The target is a bacterial YgiT-type zinc finger protein: MTKPCSKCKGEMSMQILDPFHGEEGDLKLSVQQMPSLICSQGHKRFIHIEFAAQLMDLMASPETFSSIPGAAKKGLFRKHYHCPGCDVELPASPTGRETLEVVADLSNAEPFKVVIEVPVFQCSGCGKVSIHSAEESGRLAFKATEHAYRSIDIHPT

The starting antibody Fv, with heavy (H:) and light (L:) chains each numbered sequentially: VH: QVQLKQSGAELMKPGASVKISCKATGYISRNDASEWVKQRPGHGLEWIGEILPRNGDTNYNEKFKGKATLTADTSSNTAYMQLSSLTSEDSAVYYCARSVLVWGWYSWKYVILFWGQGTSVTVSS VL: DIQLTQSPASLSASVGETVTITCRASGNEDIIIAWYQQKQGKSPQLLVYNNDILADGVPSRFSGSGSGTQYSLKINSLQPEDFGNYYCQHITISPSTFGGGTKLELK

This is the structural model for those sequences.
């Protein structure tokens, strides 16, 4: 079933999008092969009402970032981050990025990938890399995904 | 697909309290809100309030402050509404619902997408 | 708080007719509207959100429109299953409110 385009009322068809990108702070992501409804005028629409939010839930989920250790937080009012292994204070700025590939297996859609370049902090003492927290990385990924949606002008059906 | 199942009909005496449950099954987003709506016979829909199960934040229609209390148990995916000091004005069908976060034209909005079957509360005169 | 005035309160029509239901908001700012259908004995169902976007599975004979303080739900070529109650709701900010409803009856 195809709804008419919510903007031009034209017929829509399911298509796979070219990769598109978003970023927030030092986090970058690339959404690859996401399905979309596209009308003859090129207006892009999510394939169902829950689609956009389901991807955002995945991006913000702590499990998404669970393969990268979180730092130890210290300080009551100003947060200080320490290496979880050796307790040395981490650099104030990210020292690099770790690449995560996330499979987005959303309801009623073919699976697709999101490639996330997550800012990480390398311990000067032991060399291990960490993130501040899965919660912080999730907040960055949420906003980066929102910017990605805006960059391709995709809207509800 | 999310399904919401509400507890059964209640026949209550004036002055009593009643607690209605609403259990969600299916895909549960951590960003959804649990909504509650009143409908008296021959009247329209009246928004009571909402609760975010993730953190327990609530927002009430001023008319229902002191009357309704919303709670949630995330471990069982169940939301609750307690109505206190029941009067005949409280006789109604009460719906629980779920607002999902949808991408609007320019921003995120909550939209009620899933509704429970309704719970009839009758307060004897 | 934003209050919604829905009109008409009741409307009789025949199968095949086109009808329009309106929802007027208090104040003078743009708002965001959802529309619901409630058939007798059933829970409400989402028809339209964000003013003019059809929910999944809703026939294209339904359409939403409007701006400012006045919004409309239009139903082209009424079908027997379209009779029932219709409600608008603003979803702009909390607290949310519903319009008073419109009962659509077979003439």
């Amino acid at each position: 079933m195809t709804k008419p385009c919510s903007k031009c009322k034209g017929e829509m068809s399911m298509q796979i999008l070219d990769p598109f990108h978003g970023e927030e702070g030092d986090l970058k992501l690339s959404v690859q092969q996401m399905p979309s409804l596209i009308c003859s005028q090129g207006h892009k629409r999510f394939i169902h009402i829950e689609f956009a939010a389901q991807l955002m839930d995945l991006m913000a989920s702590p499990e998404t970032f669970s393969s990268i250790p979180g730092a130890a937080k210290k300080g009551l009012f100003r947060k200080h981050y320490h290496c979880p292994g050796c307790d040395v204070e981490l650099p104030a700025s990210p020292t690099g990025r770790e690449t995560l590939e996330v499979v987005a297996d959303l309801s009623n859609a073919e699976p697709f990938k999101v490639v996330i370049e997550v800012p990480v902090f390398q311990c000067s003492g032991c060399g291990k890399v960490s993130i501040h927290s899965a919660e912080e990385s999730g907040r960055l990924a949420f906003k980066a995904t929102e910017h990605a949606y805006r960059s391709i002008d995709i809207h509800p059906t | 697909q999310v399904q919401l199942k509400q507890s059964g009909a209640e026949l209550m005496k004036p002055g009593a309290s009643v607690k209605i449950s609403c259990k969600a099954t299916g895909y549960i987003s951590r960003n959804d809100a649990s909504e509650w709506v009143k409908q008296r016979p021959g009247h329209g829909l009246e928004w009571i309030g909402e609760i975010l199960p993730r953190n327990g934040d609530t927002n009430y229609n001023e008319k229902f402050k002191g009357k309704a209390t919303l709670t949630a148990d995330t471990s069982s995916n169940t939301a609750y509404m307690q109505l206190s000091s029941l009067t005949s004005e409280d006789s109604a069908v009460y719906y629980c619902a779920r607002s999902v976060l949808v991408w609007g034209w320019y921003s995120w909005k909550y939209v009620i997408l899933f509704w429970g079957q309704g719970t009839s509360v009758t307060v004897s005169s | 708080d934003i209050q919604l005035t829905q009109s008409p309160a009741s409307l009789s029509a025949s199968v095949g007719e086109t009808v329009t239901i309106t929802c007027r908001a208090s104040g003078n700012e743009d708002i965001i509207i959802a529309w619901y259908q409630q058939k007798q004995g059933k829970s409400p169902q989402l028809l339209v959100y964000n003013n003019d976007i059809l929910a999944d599975g809703v026939p294209s004979r339904f359409s939403g429109s409007g701006s400012g303080t006045q919004y409309s739900l239009k139903i082209n070529s009424l079908q027997p299953e379209d009779f029932g109650n219709y409600y608008c709701q603003h979803i702009t900010i909390s607290p949310s409110t519903f319009g008073g409803g419109t009962k659509l009856e077979l003439k």

All structures and outcomes here come from computation, not from experiment.

## Mutant 1

What do L:Y49K/L54V, in the framework and CDR-L2, do to the starting baseline?

Result: Predicted affinity decreases, and the mutant cannot be placed reliably. L:Tyr49 normally rests against target Ile49 and Pro156, nonpolar neighbours that probably suit a charged lysine poorly. L:Leu54, whose backbone hydrogen-bonds to target Lys3, also changes, so either mutation could be responsible.

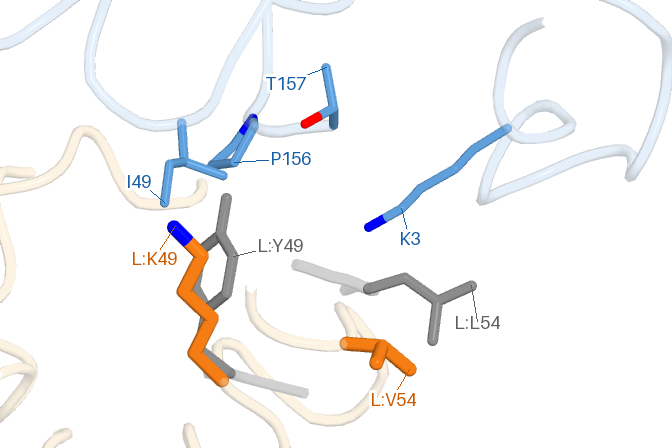
L:Y49K/L54V near target Lys3, Ile49 and Pro156, with old side chains gray, new ones orange and target residues blue. Each close-up shows one of several predicted models, with close polar atoms joined by dashes; the description keeps to bonds found in a majority of the models.

## Mutant 2

How about H:W105L/L:A55W, removing a tryptophan from CDR-H3 and adding one to CDR-L2?

Result: Computed binding goes down, with no dependable pose. In the baseline, H:Trp105 contacts target His155 and the L:Ala55 backbone bonds to target Lys3. Tryptophan may crowd the alanine's site, but the two effects cannot be separated.

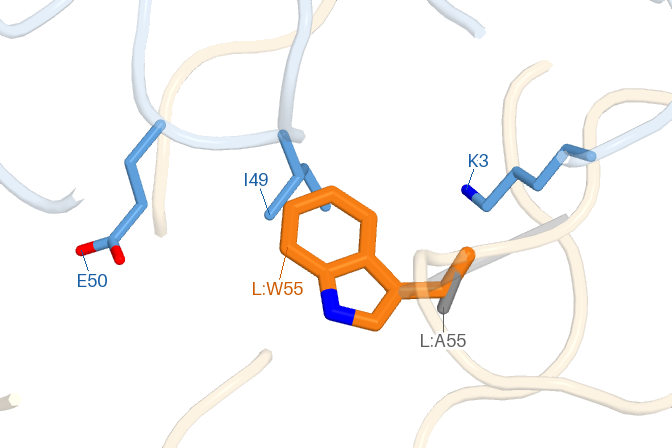
L:A55W overlaid on the baseline pose, beside target Lys3, Ile49 and Glu50.

## Mutant 3

What if H:Y106T/L:D56N removes a CDR-H3 ring and a CDR-L2 charge?

Result: The pair is predicted to weaken binding, and its placement is uncertain. L:Asp56 forms a salt bridge with target Lys3, which neutral asparagine cannot reproduce. Replacing H:Tyr106, whose backbone bonds to target Arg150, may also contribute.

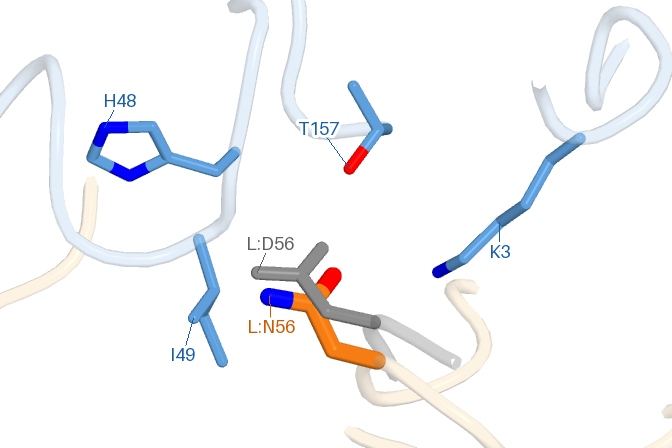
L:D56N with target Lys3, His48 and Ile49.

## Mutant 4

What happens when H:W105G removes a CDR-H3 side chain entirely?

Result: Predicted affinity increases, making this the baseline. Tryptophan's packing and backbone hydrogen bond with target His155 give way to glancing contacts, while H:Tyr27 gains packing against target Asp57. The local losses do not explain the improvement; perhaps glycine lets the loop settle with less strain.

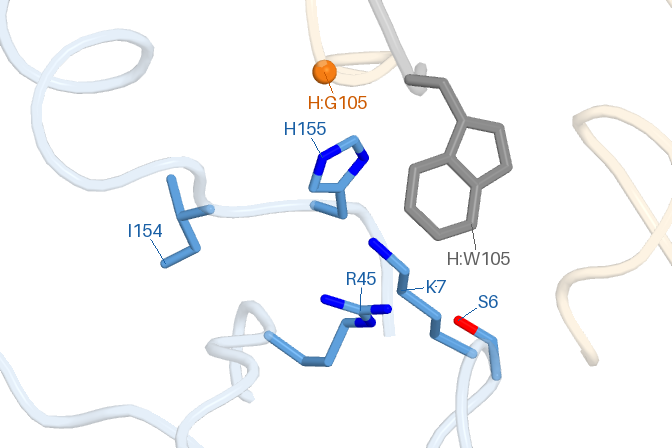
H:W105G with target Arg45, Ile154 and His155.

## Mutant 5

Where does L:I32P/A55L, in CDR-L1 and CDR-L2, take us?

Result: Computed binding goes up, and both mutations are kept. L:Ala55 only grazes target Lys3 in the current baseline, whereas leucine reaches target Ile49. This hydrophobic contact is a plausible cause, although L:Pro32, which like isoleucine has no stable target contact, could act indirectly.

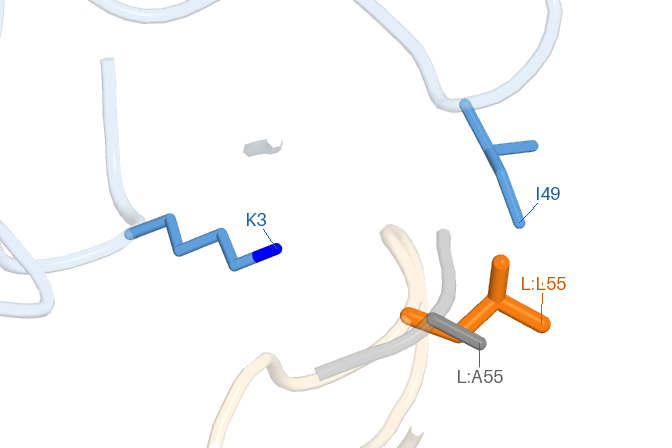
L:A55L beside target Lys3 and Ile49.

## Mutant 6

How does CDR-H1 respond to a larger residue, H:S29F?

Result: Predicted affinity decreases. Serine brushes target Asp57, but phenylalanine finds no lasting partner, and H:Tyr27 loses its contacts with target Gln54 and Asp57. The ring seems to disturb the loop, outweighing a new salt bridge between H:Arg98 and target Glu50.

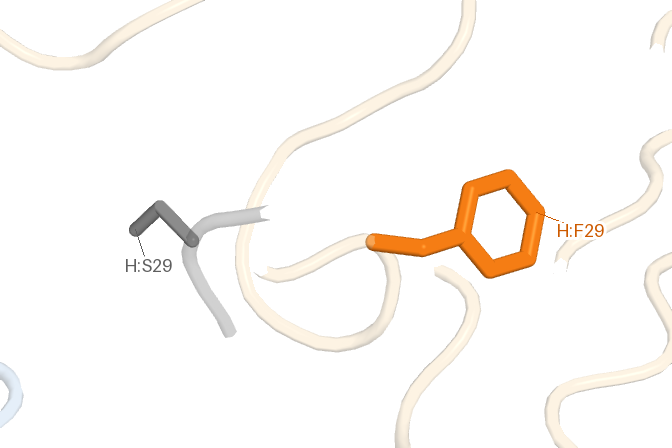
H:S29F, with the baseline binder overlaid on the mutant's pose.

## Mutant 7

What comes of H:G104A/L:I53V, adding one carbon to CDR-H3 and taking one from CDR-L2?

Result: Computed binding goes down sharply, and no convincing complex emerges. L:Ile53 lies against target Pro156 and Thr157, while H:Gly104 skims target His155 and Pro156. Both mutations may therefore upset the fit around the target's C-terminal tail.

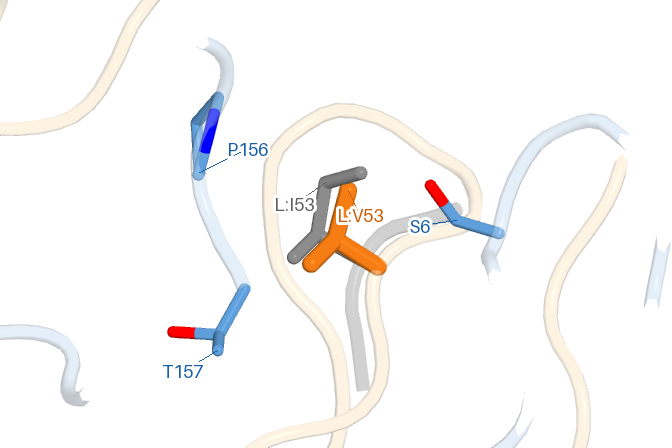
L:I53V overlaid on the baseline pose, near target Pro156 and Thr157.

## Mutant 8

Do the hydroxyls removed by H:Y27F/Y106F, in CDR-H1 and CDR-H3, matter?

Result: Predicted affinity is essentially unchanged, so the baseline stays. H:Phe27 loses the hydrogen bond to target Asp57 but still meets target Gln54. H:Phe106 retains both packing and the backbone bond with target Arg150. The rings appear sufficient, though new packing between H:Arg30 and target Pro62 might mask a loss.

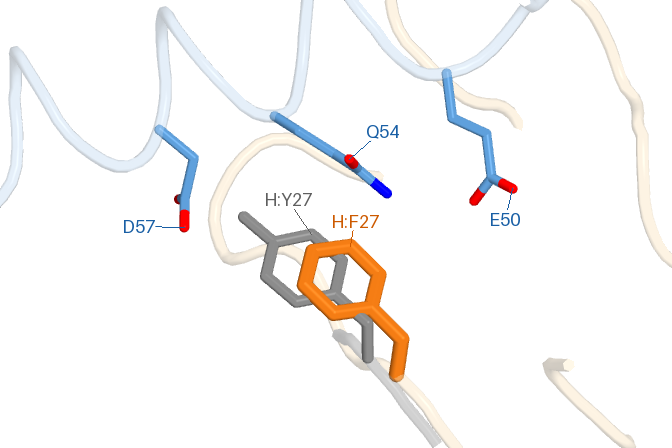
H:Y27F with target Glu50, Gln54 and Asp57.

## Mutant 9

And shortening a CDR-H3 leucine with H:L101V?

Result: Computed binding holds about level, and leucine is retained. It only grazes target Ile49 and Ala53, and valine still grazes the latter, so there is apparently little to lose.

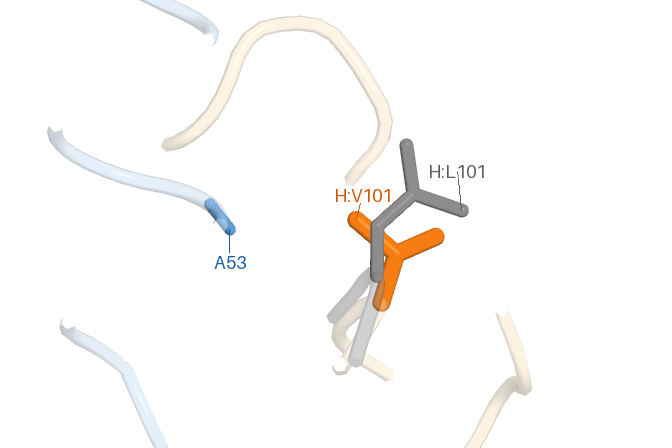
H:L101V beside target Ala53.

## Mutant 10

What if H:Y106I/L:L55Y takes a ring from CDR-H3 and gives one to CDR-L2?

Result: This is predicted to weaken binding greatly, leaving the pose unresolved. Two packing contacts are at stake: H:Tyr106 with target Arg150, and L:Leu55 with target Ile49. Isoleucine may cover arginine poorly, tyrosine may be too bulky, or both.

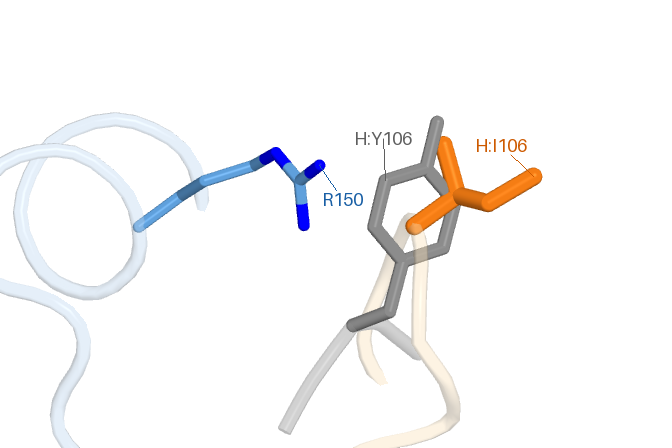
H:Y106I beside target Arg150.

## Mutant 11

How does H:W103I, exchanging one hydrophobic CDR-H3 residue for another, fare?

Result: Predicted affinity decreases steeply, with no trustworthy placement. H:Trp103 spans target Phe46, Glu146, Tyr149, Arg150 and Ile154, and hydrogen-bonds to that last residue's backbone. Isoleucine has neither the broad ring nor its NH donor, which probably explains the loss.

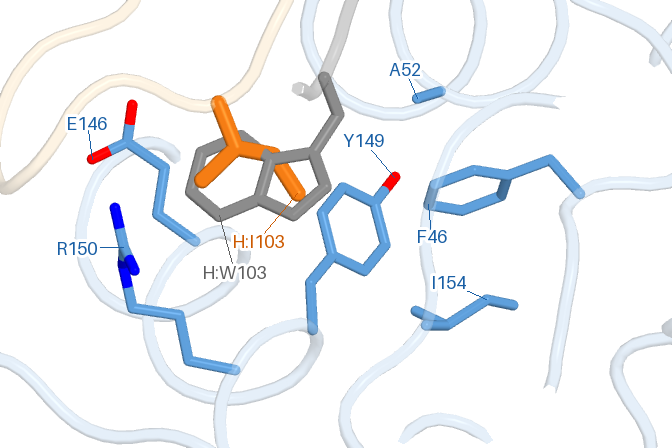
H:W103I among target Phe46, Glu146, Tyr149, Arg150 and Ile154.

## Mutant 12

What does a flexible chain do in place of a CDR-H3 ring, as in H:Y106M?

Result: Computed binding goes down. The backbone hydrogen bond to target Arg150 survives, but the packing disappears. Since phenylalanine keeps both, a flat aromatic face seems to suit this arginine.

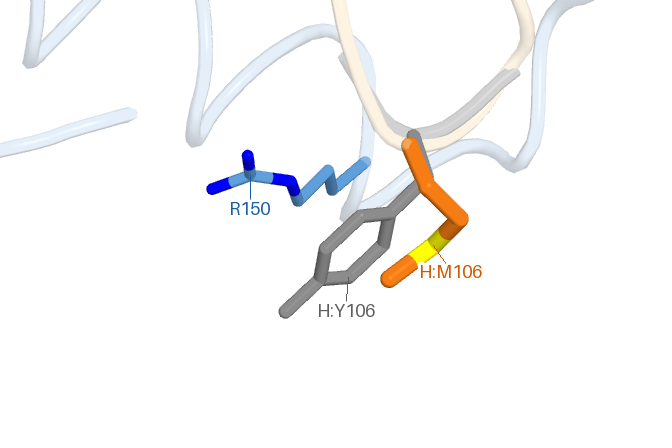
H:Y106M beside target Arg150.

## Mutant 13

Does one extra carbon in CDR-H3, from H:V100I, make a difference?

Result: Predicted affinity increases greatly, and this becomes the baseline. Valine makes no consistent target contact, whereas isoleucine reaches target Ile49 and Glu50, probably burying more nonpolar surface. H:Arg30 also gains packing against target Pro62.

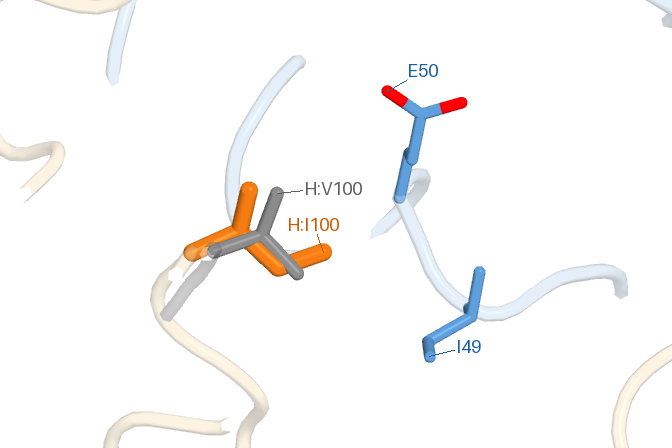
H:V100I with target Ile49 and Glu50.

## Mutant 14

What does H:G104A do on its own in CDR-H3?

Result: It is predicted to weaken binding, so glycine stays. Alanine still skims target Pro156 but no longer His155. H:Trp103 loses its hydrogen bond to target Ile154, and H:Arg30 its contact with target Pro62. Glycine may permit a backbone shape that positions the neighbouring tryptophan.

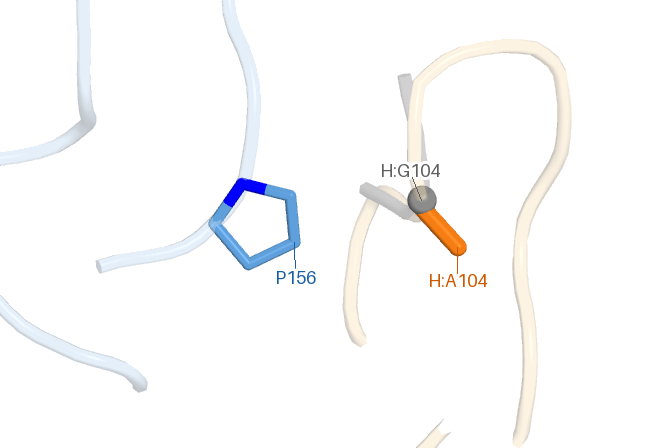
H:G104A beside target Pro156.

## What does this target want?

The best design is mutant 13, which carries H:V100I/W105G and L:I32P/A55L and is predicted to bind far more strongly than the start: VH: QVQLKQSGAELMKPGASVKISCKATGYISRNDASEWVKQRPGHGLEWIGEILPRNGDTNYNEKFKGKATLTADTSSNTAYMQLSSLTSEDSAVYYCARSILVWGGYSWKYVILFWGQGTSVTVSS VL: DIQLTQSPASLSASVGETVTITCRASGNEDIPIAWYQQKQGKSPQLLVYNNDILLDGVPSRFSGSGSGTQYSLKINSLQPEDFGNYYCQHITISPSTFGGGTKLELK

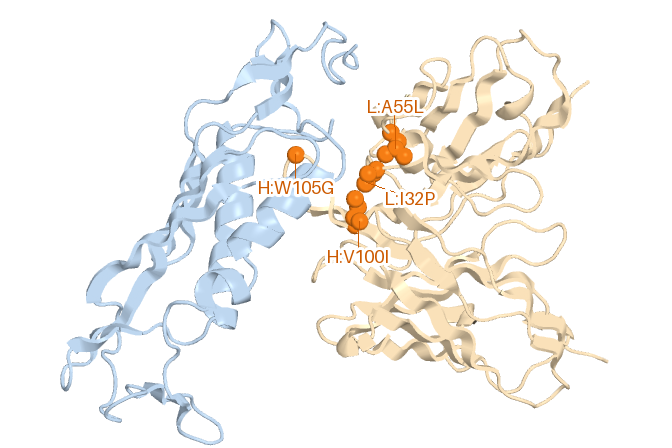
The final complex, with the target pale blue, the binder pale orange and mutated side chains as orange spheres.

The predictions favor hydrophobic cover around target Ile49, supplied by H:Ile100, H:Val102, H:Leu113, L:Tyr49 and L:Leu55. They also favor aromatics against the target helix bearing Tyr149 and Arg150: tryptophan at H:103 and tyrosine or phenylalanine at H:106. H:Trp108 makes broad contacts there too, though no mutant tests it.

Polar contacts complete the modelled interface, with H:Tyr27, H:Ser29 and H:Asn31 bonding to target Asp57, and L:Asp56 pairing with target Lys3.

Computed binding is best with glycine at H:104 and H:105, and argues against phenylalanine at H:29 or losing the rings at H:103 and H:106. Lysine at L:49, a shorter L:53, aromatics at L:55 and a neutral L:56 also look unfavorable, but that evidence comes only from paired mutations.